# A nanobody against nucleoside 2-deoxyribosyltransferase

Our starting design was a 112-residue nanobody, modelled against two helical stretches and a short loop of nucleoside 2-deoxyribosyltransferase. Every structure and binding effect here was predicted by a model, and none was measured.

The target: MKIYLIGSLRNPAVPLLGNELRKLGFEVFDEWFGAGPEADDYWQKYEQTRGRHYKEALYGLEAENIYLFDRRNLDASDLAVMLLPAGKSGHIEFGYAIGQGKPGYILFDEEPERWDVMYQFASGVFFNQQELLSSISSWVSVSQ

The starting nanobody, numbered sequentially: EVQLVESGGGLVQAGGSLRLSCVASGIDISGDILAWYRQPPGNERDWVATIIVGLKMYADSVKGRFTVSRDNAKNTLYLQMNSLEPEDTATYYCWDFYNDIWGQGTLVTVSS

Predicted starting complex, target first:
């Protein structure tokens, strides 16, 4: 069973959660985290140095390579887990997985200061890993 | 104090069967996530099987031959091992996810 793990490039809890999931026997995609916390800034700086505006850069080879790597792993996953806080890209990926008919689960690190009703879109919202894993277990049992 | 104690290991001929037990104390396994690992001689620990409530997952090398289960009344995790092969020779450990606690292990030796 393959989990697409979503979170912030700035949050070291992402690869730690990935490791906990791997210890349970899940396949986990979190390799996007290896790009580092400044990856978007480096891409923008490079493309601007090339004299490119956003639209041209977005369809350039570097952007396409990153997009295809993440997109292929998202398409190949059985479910998504989003560790909050996460950015715009993470929310787009999460919504895409739900739109494909995959379950998506949200794990908060703490009670959120800003509330968003659209998180009801998720298959479950959790504040601890054990409840998250129990919910995944229940979904697999029903869909088999 | 959380404690896990494995038993049921031993010497068995290839094609044989064994049932391993992991008795838990200090936790109620009915609400817990548990796994079996094994460490072949001179190698690292390899994941064997996991139980999450009713979900059971297996490594490809044991799928169809091994079955993980639990008895909540006895607070015990089981690993039923059928069609044993010499490559299954290892020390078998149970592991509690939440507390990150390992048992001491039970040795399984499969002879040809």
């Amino acid at each position: 069973m393959k989990i697409y793990l979503i979170g912030s490039l700035r949050n070291p809890a992402v690869p730690l959660l990935g490791n906990e999931l791997r210890k349970l026997g899940f396949e986990v995609f979190d390799e996007w985290f290896g790009a580092g916390p400044e990856a978007d800034d480096y891409w923008q700086k490079y493309e601007q140095t090339r004299g490119r505006h956003y639209k041209e850069a977005l369809y350039g080879l570097e952007a396409e390579n990153i997009y295809l790597f993440d997109r292929r792993n998202l398409d190949a996953s059985d479910l998504a887990v989003m560790l909050l806080p996460a950015g715009k890209s993470g929310h787009i990926e999460f919504g895409y997985a739900i739109g494909q008919g995959k379950p998506g689960y949200i794990l908060f690190d703490e009670e959120p200061e800003r509330w968003d009703v659209m998180y009801q879109f998720a298959s479950g919202v959790f504040f601890n890993q054990q409840e998250l894993l129990s919910s995944i277990s229940s979904w697999v049992s029903v869909s088999q | 104090e959380v404690q896990l104690v494995e038993s049921g290991g031993g010497l068995v001929q290839a094609g044989g069967s064994l049932r391993l037990s992991c008795v838990a104390s200090g936790i109620d396994i009915s609400g817990d996530i548990l796994a079996w690992y094994r460490q072949p001689p001179g190698n690292e620990r390899d994941w064997v099987a996991t139980i999450i409530v009713g979900l059971k997952m297996y490594a490809d090398s044991v799928k169809g031959r091994f079955t993980v289960s639990r008895d909540n009344a006895k607070n015990t995790l089981y690993l039923q091992m059928n069609s044993l092969e010499p490559e299954d020779t290892a020390t078998y450990y149970c592991w509690d996810f939440y507390n990150d606690i390992w048992g001491q292990g039970t040795l399984v030796t499969v002879s040809s």

Target L24 was the hub, surrounded by the nanobody's I33, W47, T50, W95 and F97. The binder's Y37 and T50 hydrogen-bonded to the backbone of target K23 and L24, while its CDR2 loop reached target F26, S137 and V140. Each round began from the working design, the best one so far.

## Round 1: M to L at position 57

We began in CDR2, where M57 rested against target F26. With leucine there, the design ranked about the same, and the swap was set aside. L57 kept that contact, and the binder gained small additions nearby at G54 and L55. Either hydrophobic side chain apparently suited the aromatic ring.

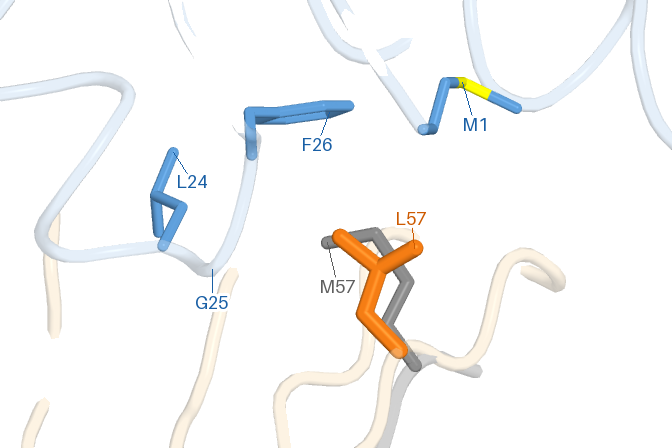
The M to L swap at position 57 near target L24, G25 and F26, with the old side chain gray, the new orange and the target blue. In every panel, a dashed line is a polar contact in that particular model; the text goes by what most predictions agree on, which may be fewer bonds.

## Round 2: T to Y at position 50, L to G at 55, Y to E at 98

T50 held target L24, L55 lay against target S137 and V140, and Y98 in CDR3 grazed target Q130. The variant ranked far lower, with no reliable pose. Crowding at 50 or lost packing at 55 could have been responsible.

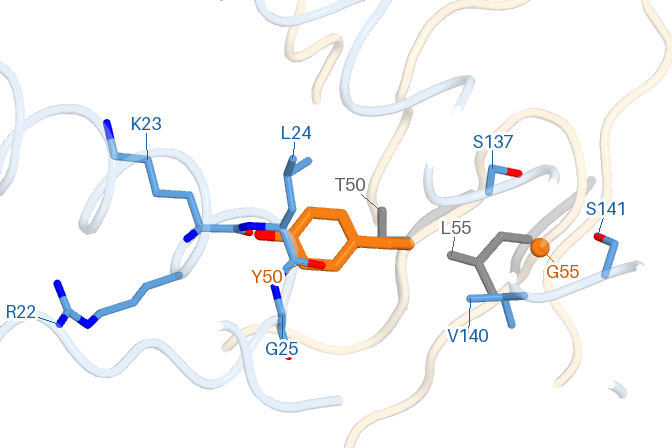
The Y50 and G55 swaps, overlaid on the earlier pose near target L24, S137 and V140.

## Round 3: G to H at position 31, T to Y at 50, F to K at 97

Along with T50, this round changed G31 in CDR1, whose backbone bonded to target Q130, and F97, which touched target E20, L24 and L133. A large predicted loss followed, and the binder's placement became uncertain. Lysine's charge probably suited those leucines poorly, though it was only one suspect.

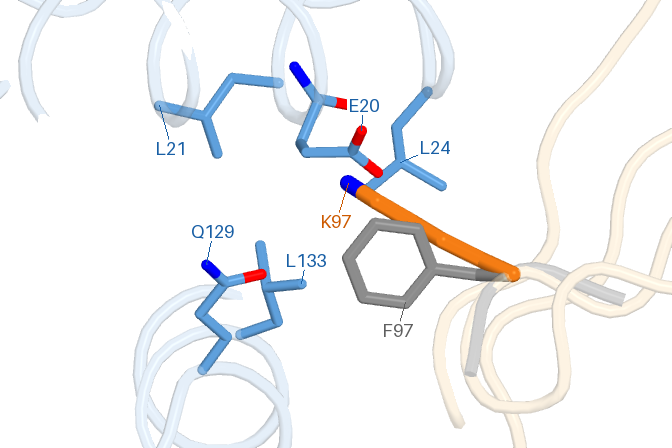
The K97 swap, overlaid on the earlier pose near target E20, L24 and L133.

## Round 4: D to S at position 32, T to L at 50, M to L at 57

D32 had no lasting target contact, while T50 and M57 met target L24 and F26. This combination ranked far lower and gave no trustworthy pose. L57 had been harmless alone, which pointed toward position 32 or the missing hydroxyl at 50.

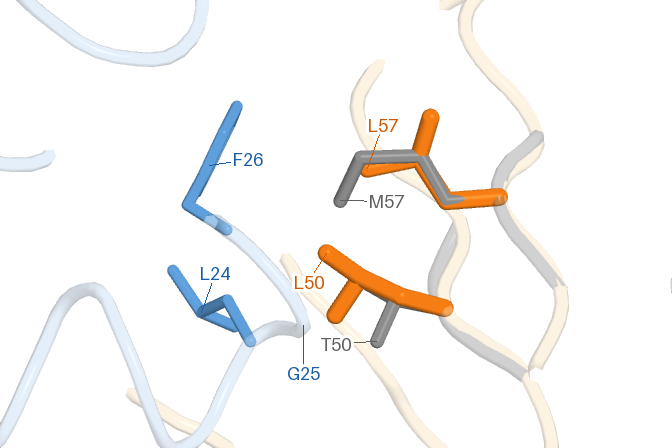
The L50 and L57 swaps, overlaid on the earlier pose near target L24 and F26.

## Round 5: T to I at position 50, I to E at 52, G to Q at 54

All three lay in CDR2: T50 on target L24, I52 against target F26, L133 and S137, and G54 brushing target S137 and S141. The predicted loss was large, with no settled pose. Burying a carboxylate among hydrophobic residues may have contributed.

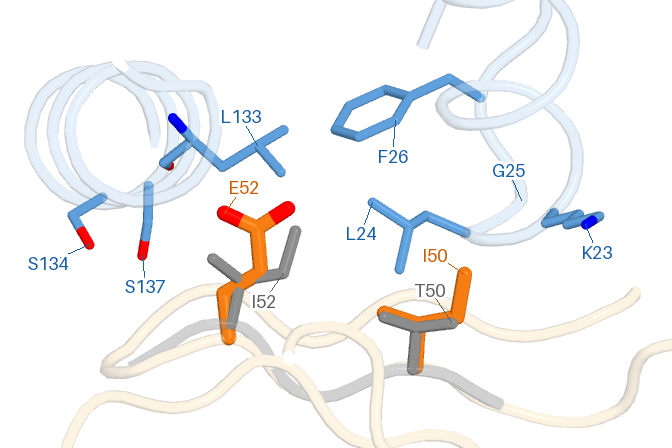
The E52 and I50 swaps, overlaid on the earlier pose near target L24, F26 and L133.

## Round 6: I to T at position 33, L to P at 55, F to D at 97

I33 and F97 both covered target L24 and L133, and L55 made a backbone hydrogen bond to target S137. The result ranked far lower and could not be placed reliably. Plausible causes included lost hydrophobic cover, aspartate near target E20, and proline's missing backbone NH.

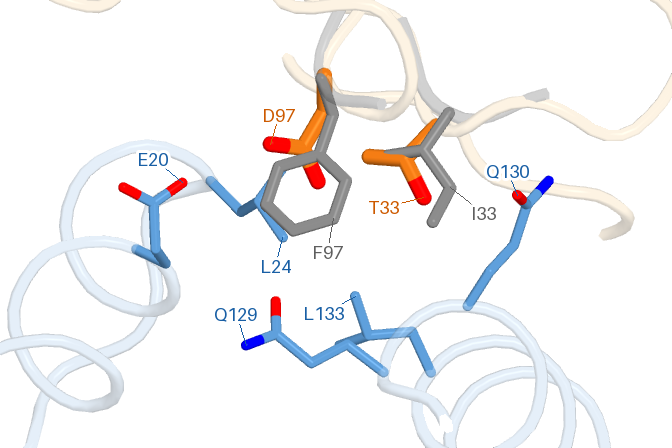
The D97 and T33 swaps, overlaid on the earlier pose near target E20, L24 and L133.

## Round 7: G to R at position 31, I to P at 33, F to Y at 97

Here the swaps involved G31, bonded to target Q130, and the same pair covering the target's leucines. The ranking held roughly level, so the working design stayed. Y97 kept its packing and added hydrogen bonds to target E20 and Q129, but R31 lost its bond and P33 scarcely reached the leucines. Gains and losses may have cancelled.

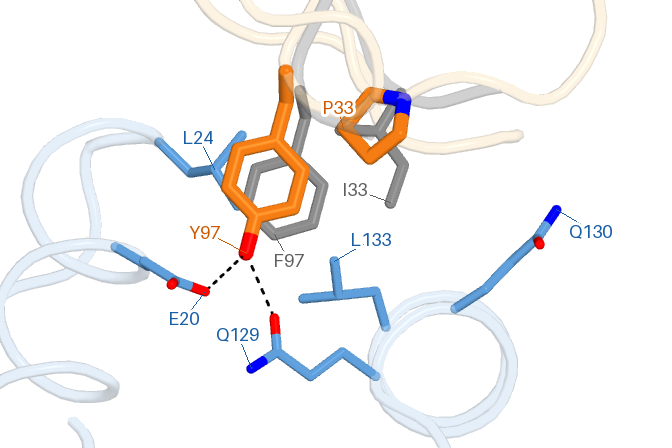
The Y97 and P33 swaps near target E20, L24, Q129 and L133.

## Round 8: D to Y at position 32

D32 made no persistent contact with the target. This single swap brought a large predicted loss and left the pose uncertain. Contacts did not explain it; perhaps aspartate supported the shape of CDR1, which would also fit round 4.

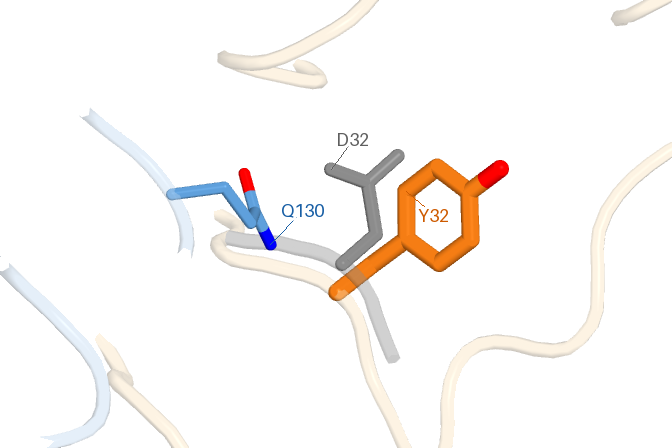
The Y32 swap near target Q130.

## Round 9: G to L at position 31, T to N at 50, F to L at 97

G31 bonded to target Q130, while T50 and F97 flanked target L24. The design ranked far lower, without a dependable pose. Asparagine can donate hydrogen bonds but lacks threonine's methyl group, and leucine offers less surface than phenylalanine; either might have mattered.

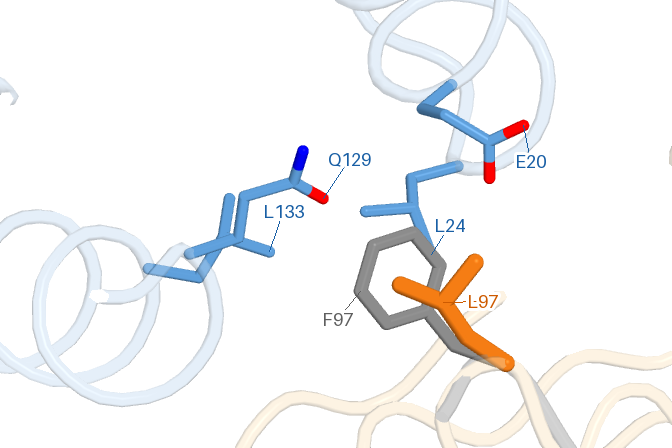
The L97 swap, overlaid on the earlier pose near target E20, L24 and L133.

## Round 10: T to Y at position 50, L to Y at 55, F to W at 97

Larger aromatics replaced two residues touching target L24, plus L55 beside target V140. The predicted loss was large, and no convincing pose emerged, possibly through crowding. Every variant lacking T50 had now lost its pose, although each carried other swaps.

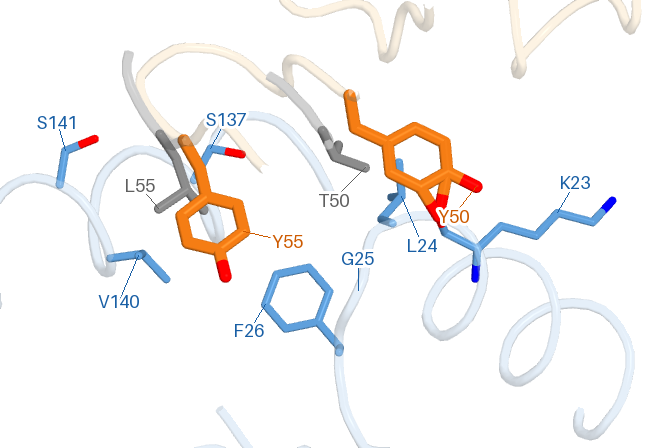
The Y55 and Y50 swaps near target L24, S137 and V140.

## Round 11: G to D at position 54

G54 only skimmed target S137 and S141. The aspartate variant ranked higher and became the working design. D54 formed a backbone hydrogen bond to target S137. Since its side chain made no new bond to the target, it may have helped by steadying the CDR2 turn.

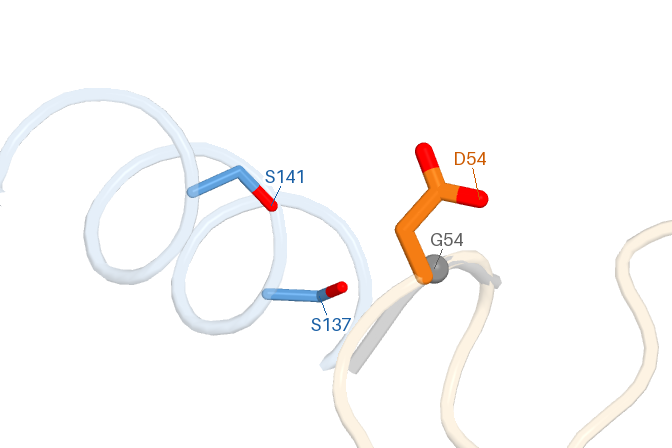
The D54 swap near target S137 and S141.

## Round 12: K to I at position 56, M to L at 57, W to L at 95

K56 had no regular target contact, M57 touched target F26, and W95 lay across target K23 and L24. Together the swaps gave a predicted gain, and all were carried forward. L57 reached target G25 as well as F26, and the binder's Y98 bonded to target Q129. Neither I56 nor L95 engaged the target, and some packing elsewhere disappeared, so the source of the gain was unclear.

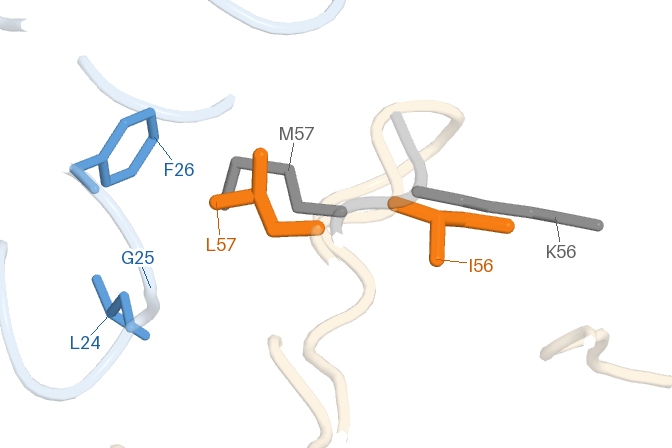
The L57 and I56 swaps near target L24, G25 and F26.

## Round 13: L to V at position 57, F to Y at 97, Y to N at 98

L57 now touched target G25 and F26, F97 met target K23 and L24, and Y98 engaged target Q129, Q130 and L133. This variant ranked far lower, its placement unresolved. Shortening two contacting side chains, with W95 already gone, may have removed too much packing.

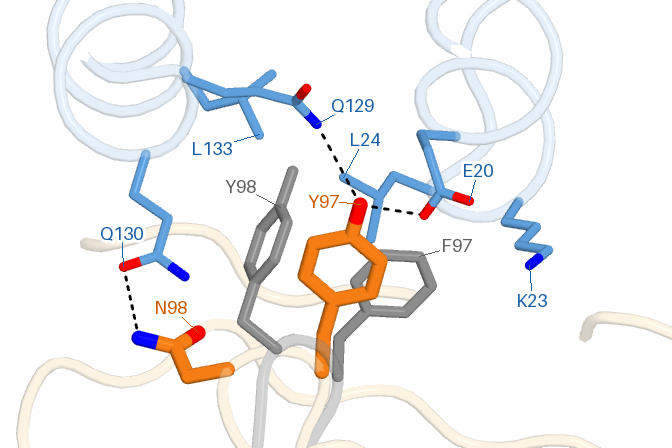
The Y97 and N98 swaps near target L24, Q129 and Q130.

## Round 14: Y to L at position 98

Y98 hydrogen-bonded to target Q129 and leaned on target Q130 and L133. Leucine produced a predicted loss. It kept only the Q130 contact, suggesting that tyrosine's ring and hydroxyl were useful in this particular design.

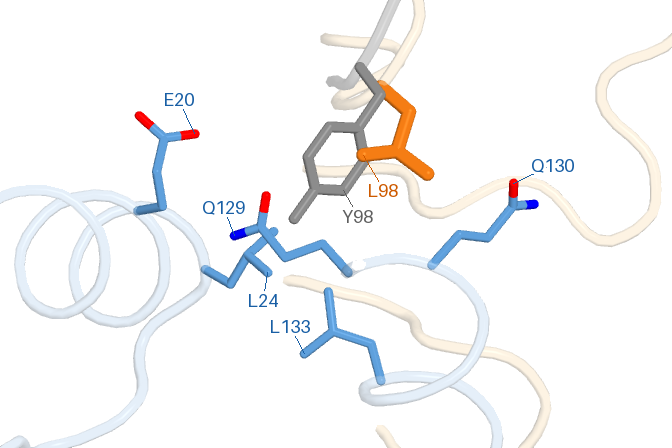
The L98 swap near target Q129, Q130 and L133.

## Round 15: G to D at position 31, L to W at 95, Y to N at 98

G31 and L95 had no stable target contacts, while Y98 still engaged target Q129, Q130 and L133. The combination ranked higher and became the working design. D31 stayed off the target and N98 barely reached it. However, W95 again covered target K23 and L24, and F97 picked up target Q130 and L133. That packing may have made tyrosine dispensable, though no swap was tested alone.

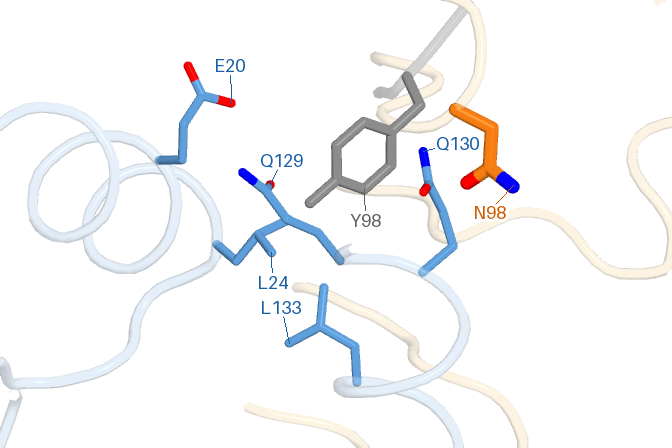
The N98 swap near target Q129, Q130 and L133.

## Round 16: I to W at position 33, D to F at 54, F to W at 97

I33 and F97 shared target Q130 and L133, and D54 bonded to target S137. The variant ranked far lower. Both tryptophans made contacts, including a hydrogen bond from W97 to target E20. But F54 lost the S137 bond, and the binder's I52 and V53 lost contact with target L133 and S134, respectively. The added bulk may have displaced CDR2.

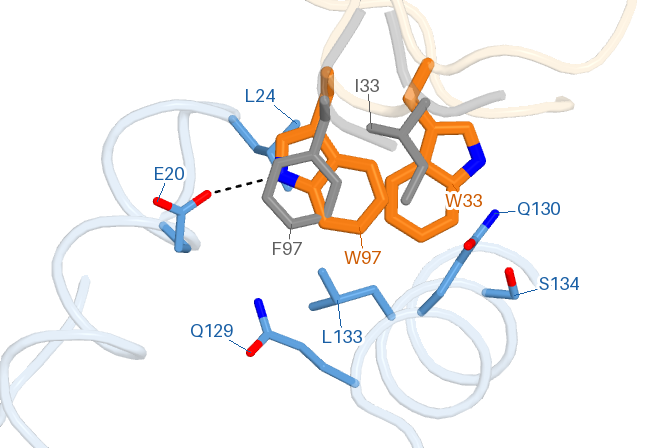
The W97 and W33 swaps near target E20, L24, L133 and S134.

## Round 17: D to K at position 54, L to I at 55, F to Y at 97

D54 and L55 bonded through their backbones to target S137, and F97 covered target L24, Q130 and L133. The outcome was a predicted loss. Those contacts survived, and Y97 added bonds to target E20 and Q129, while I33 slipped off target Q130. The contacts hardly explained the drop; K54 or I55 may have suited the turn less well.

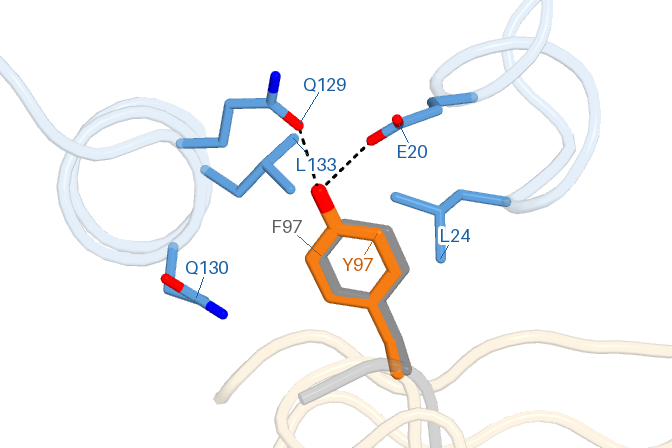
The Y97 swap near target E20, Q129 and L133.

## Round 18: I to Y at position 33, I to L at 52, D to G at 54

Both isoleucines touched target L133, and D54 bonded to target S137. This design ranked far lower, with no credible pose. Reverting position 54 probably cost something, and reshaping the packing around target L133 may have added to it.

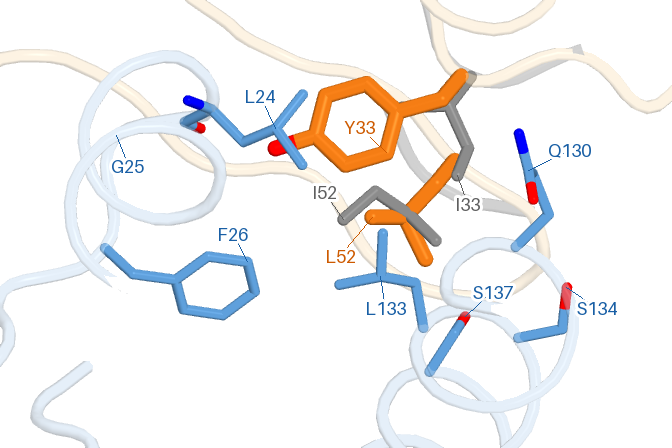
The L52 and Y33 swaps, overlaid on the earlier pose near target F26, L133 and S137.

## The overall best design

The round 15 design ranked highest, far above the start, with a confidently predicted interface. It carried D31, D54, I56, L57 and N98, with W95 restored.

Its sequence: EVQLVESGGGLVQAGGSLRLSCVASGIDISDDILAWYRQPPGNERDWVATIIVDLILYADSVKGRFTVSRDNAKNTLYLQMNSLEPEDTATYYCWDFNNDIWGQGTLVTVSS

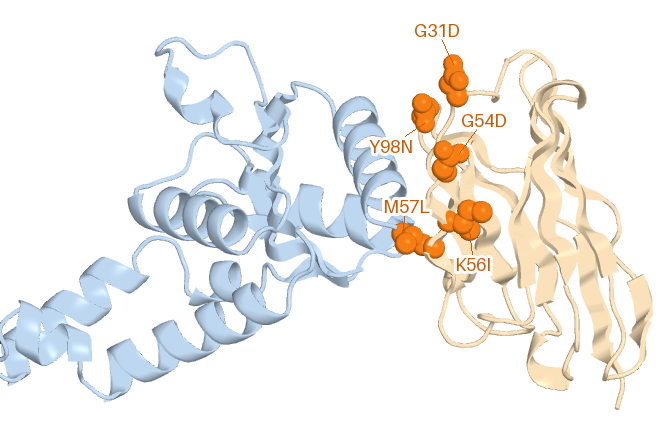
The final complex, with the target pale blue, the binder pale orange and side chains differing from the start as orange spheres.

## What this target wants

The predictions favored hydrophobic cover over target L24, F26 and L133, supplied by the binder's I33, W47, I52, L57 and F97, with L55 on target V140. W95 added cover over target K23 and L24, although one improved design lacked it.

They also favored hydrogen bonds involving backbone: binder Y37 and T50 to target K23 and L24, and the CDR2 backbone at 52, 54 and 55 to target S137. Aspartate at 54 was the only swap to give a predicted gain alone.

The models argued against replacing D32 with tyrosine and, less directly because swaps came together, against replacing T50, putting charges at 52 or 97, or adding large aromatics at 33. Extra hydrogen bonds from position 97 never accompanied a higher ranking. The predictions favored keeping the hydrophobic center snug and CDR2 seated against target S137.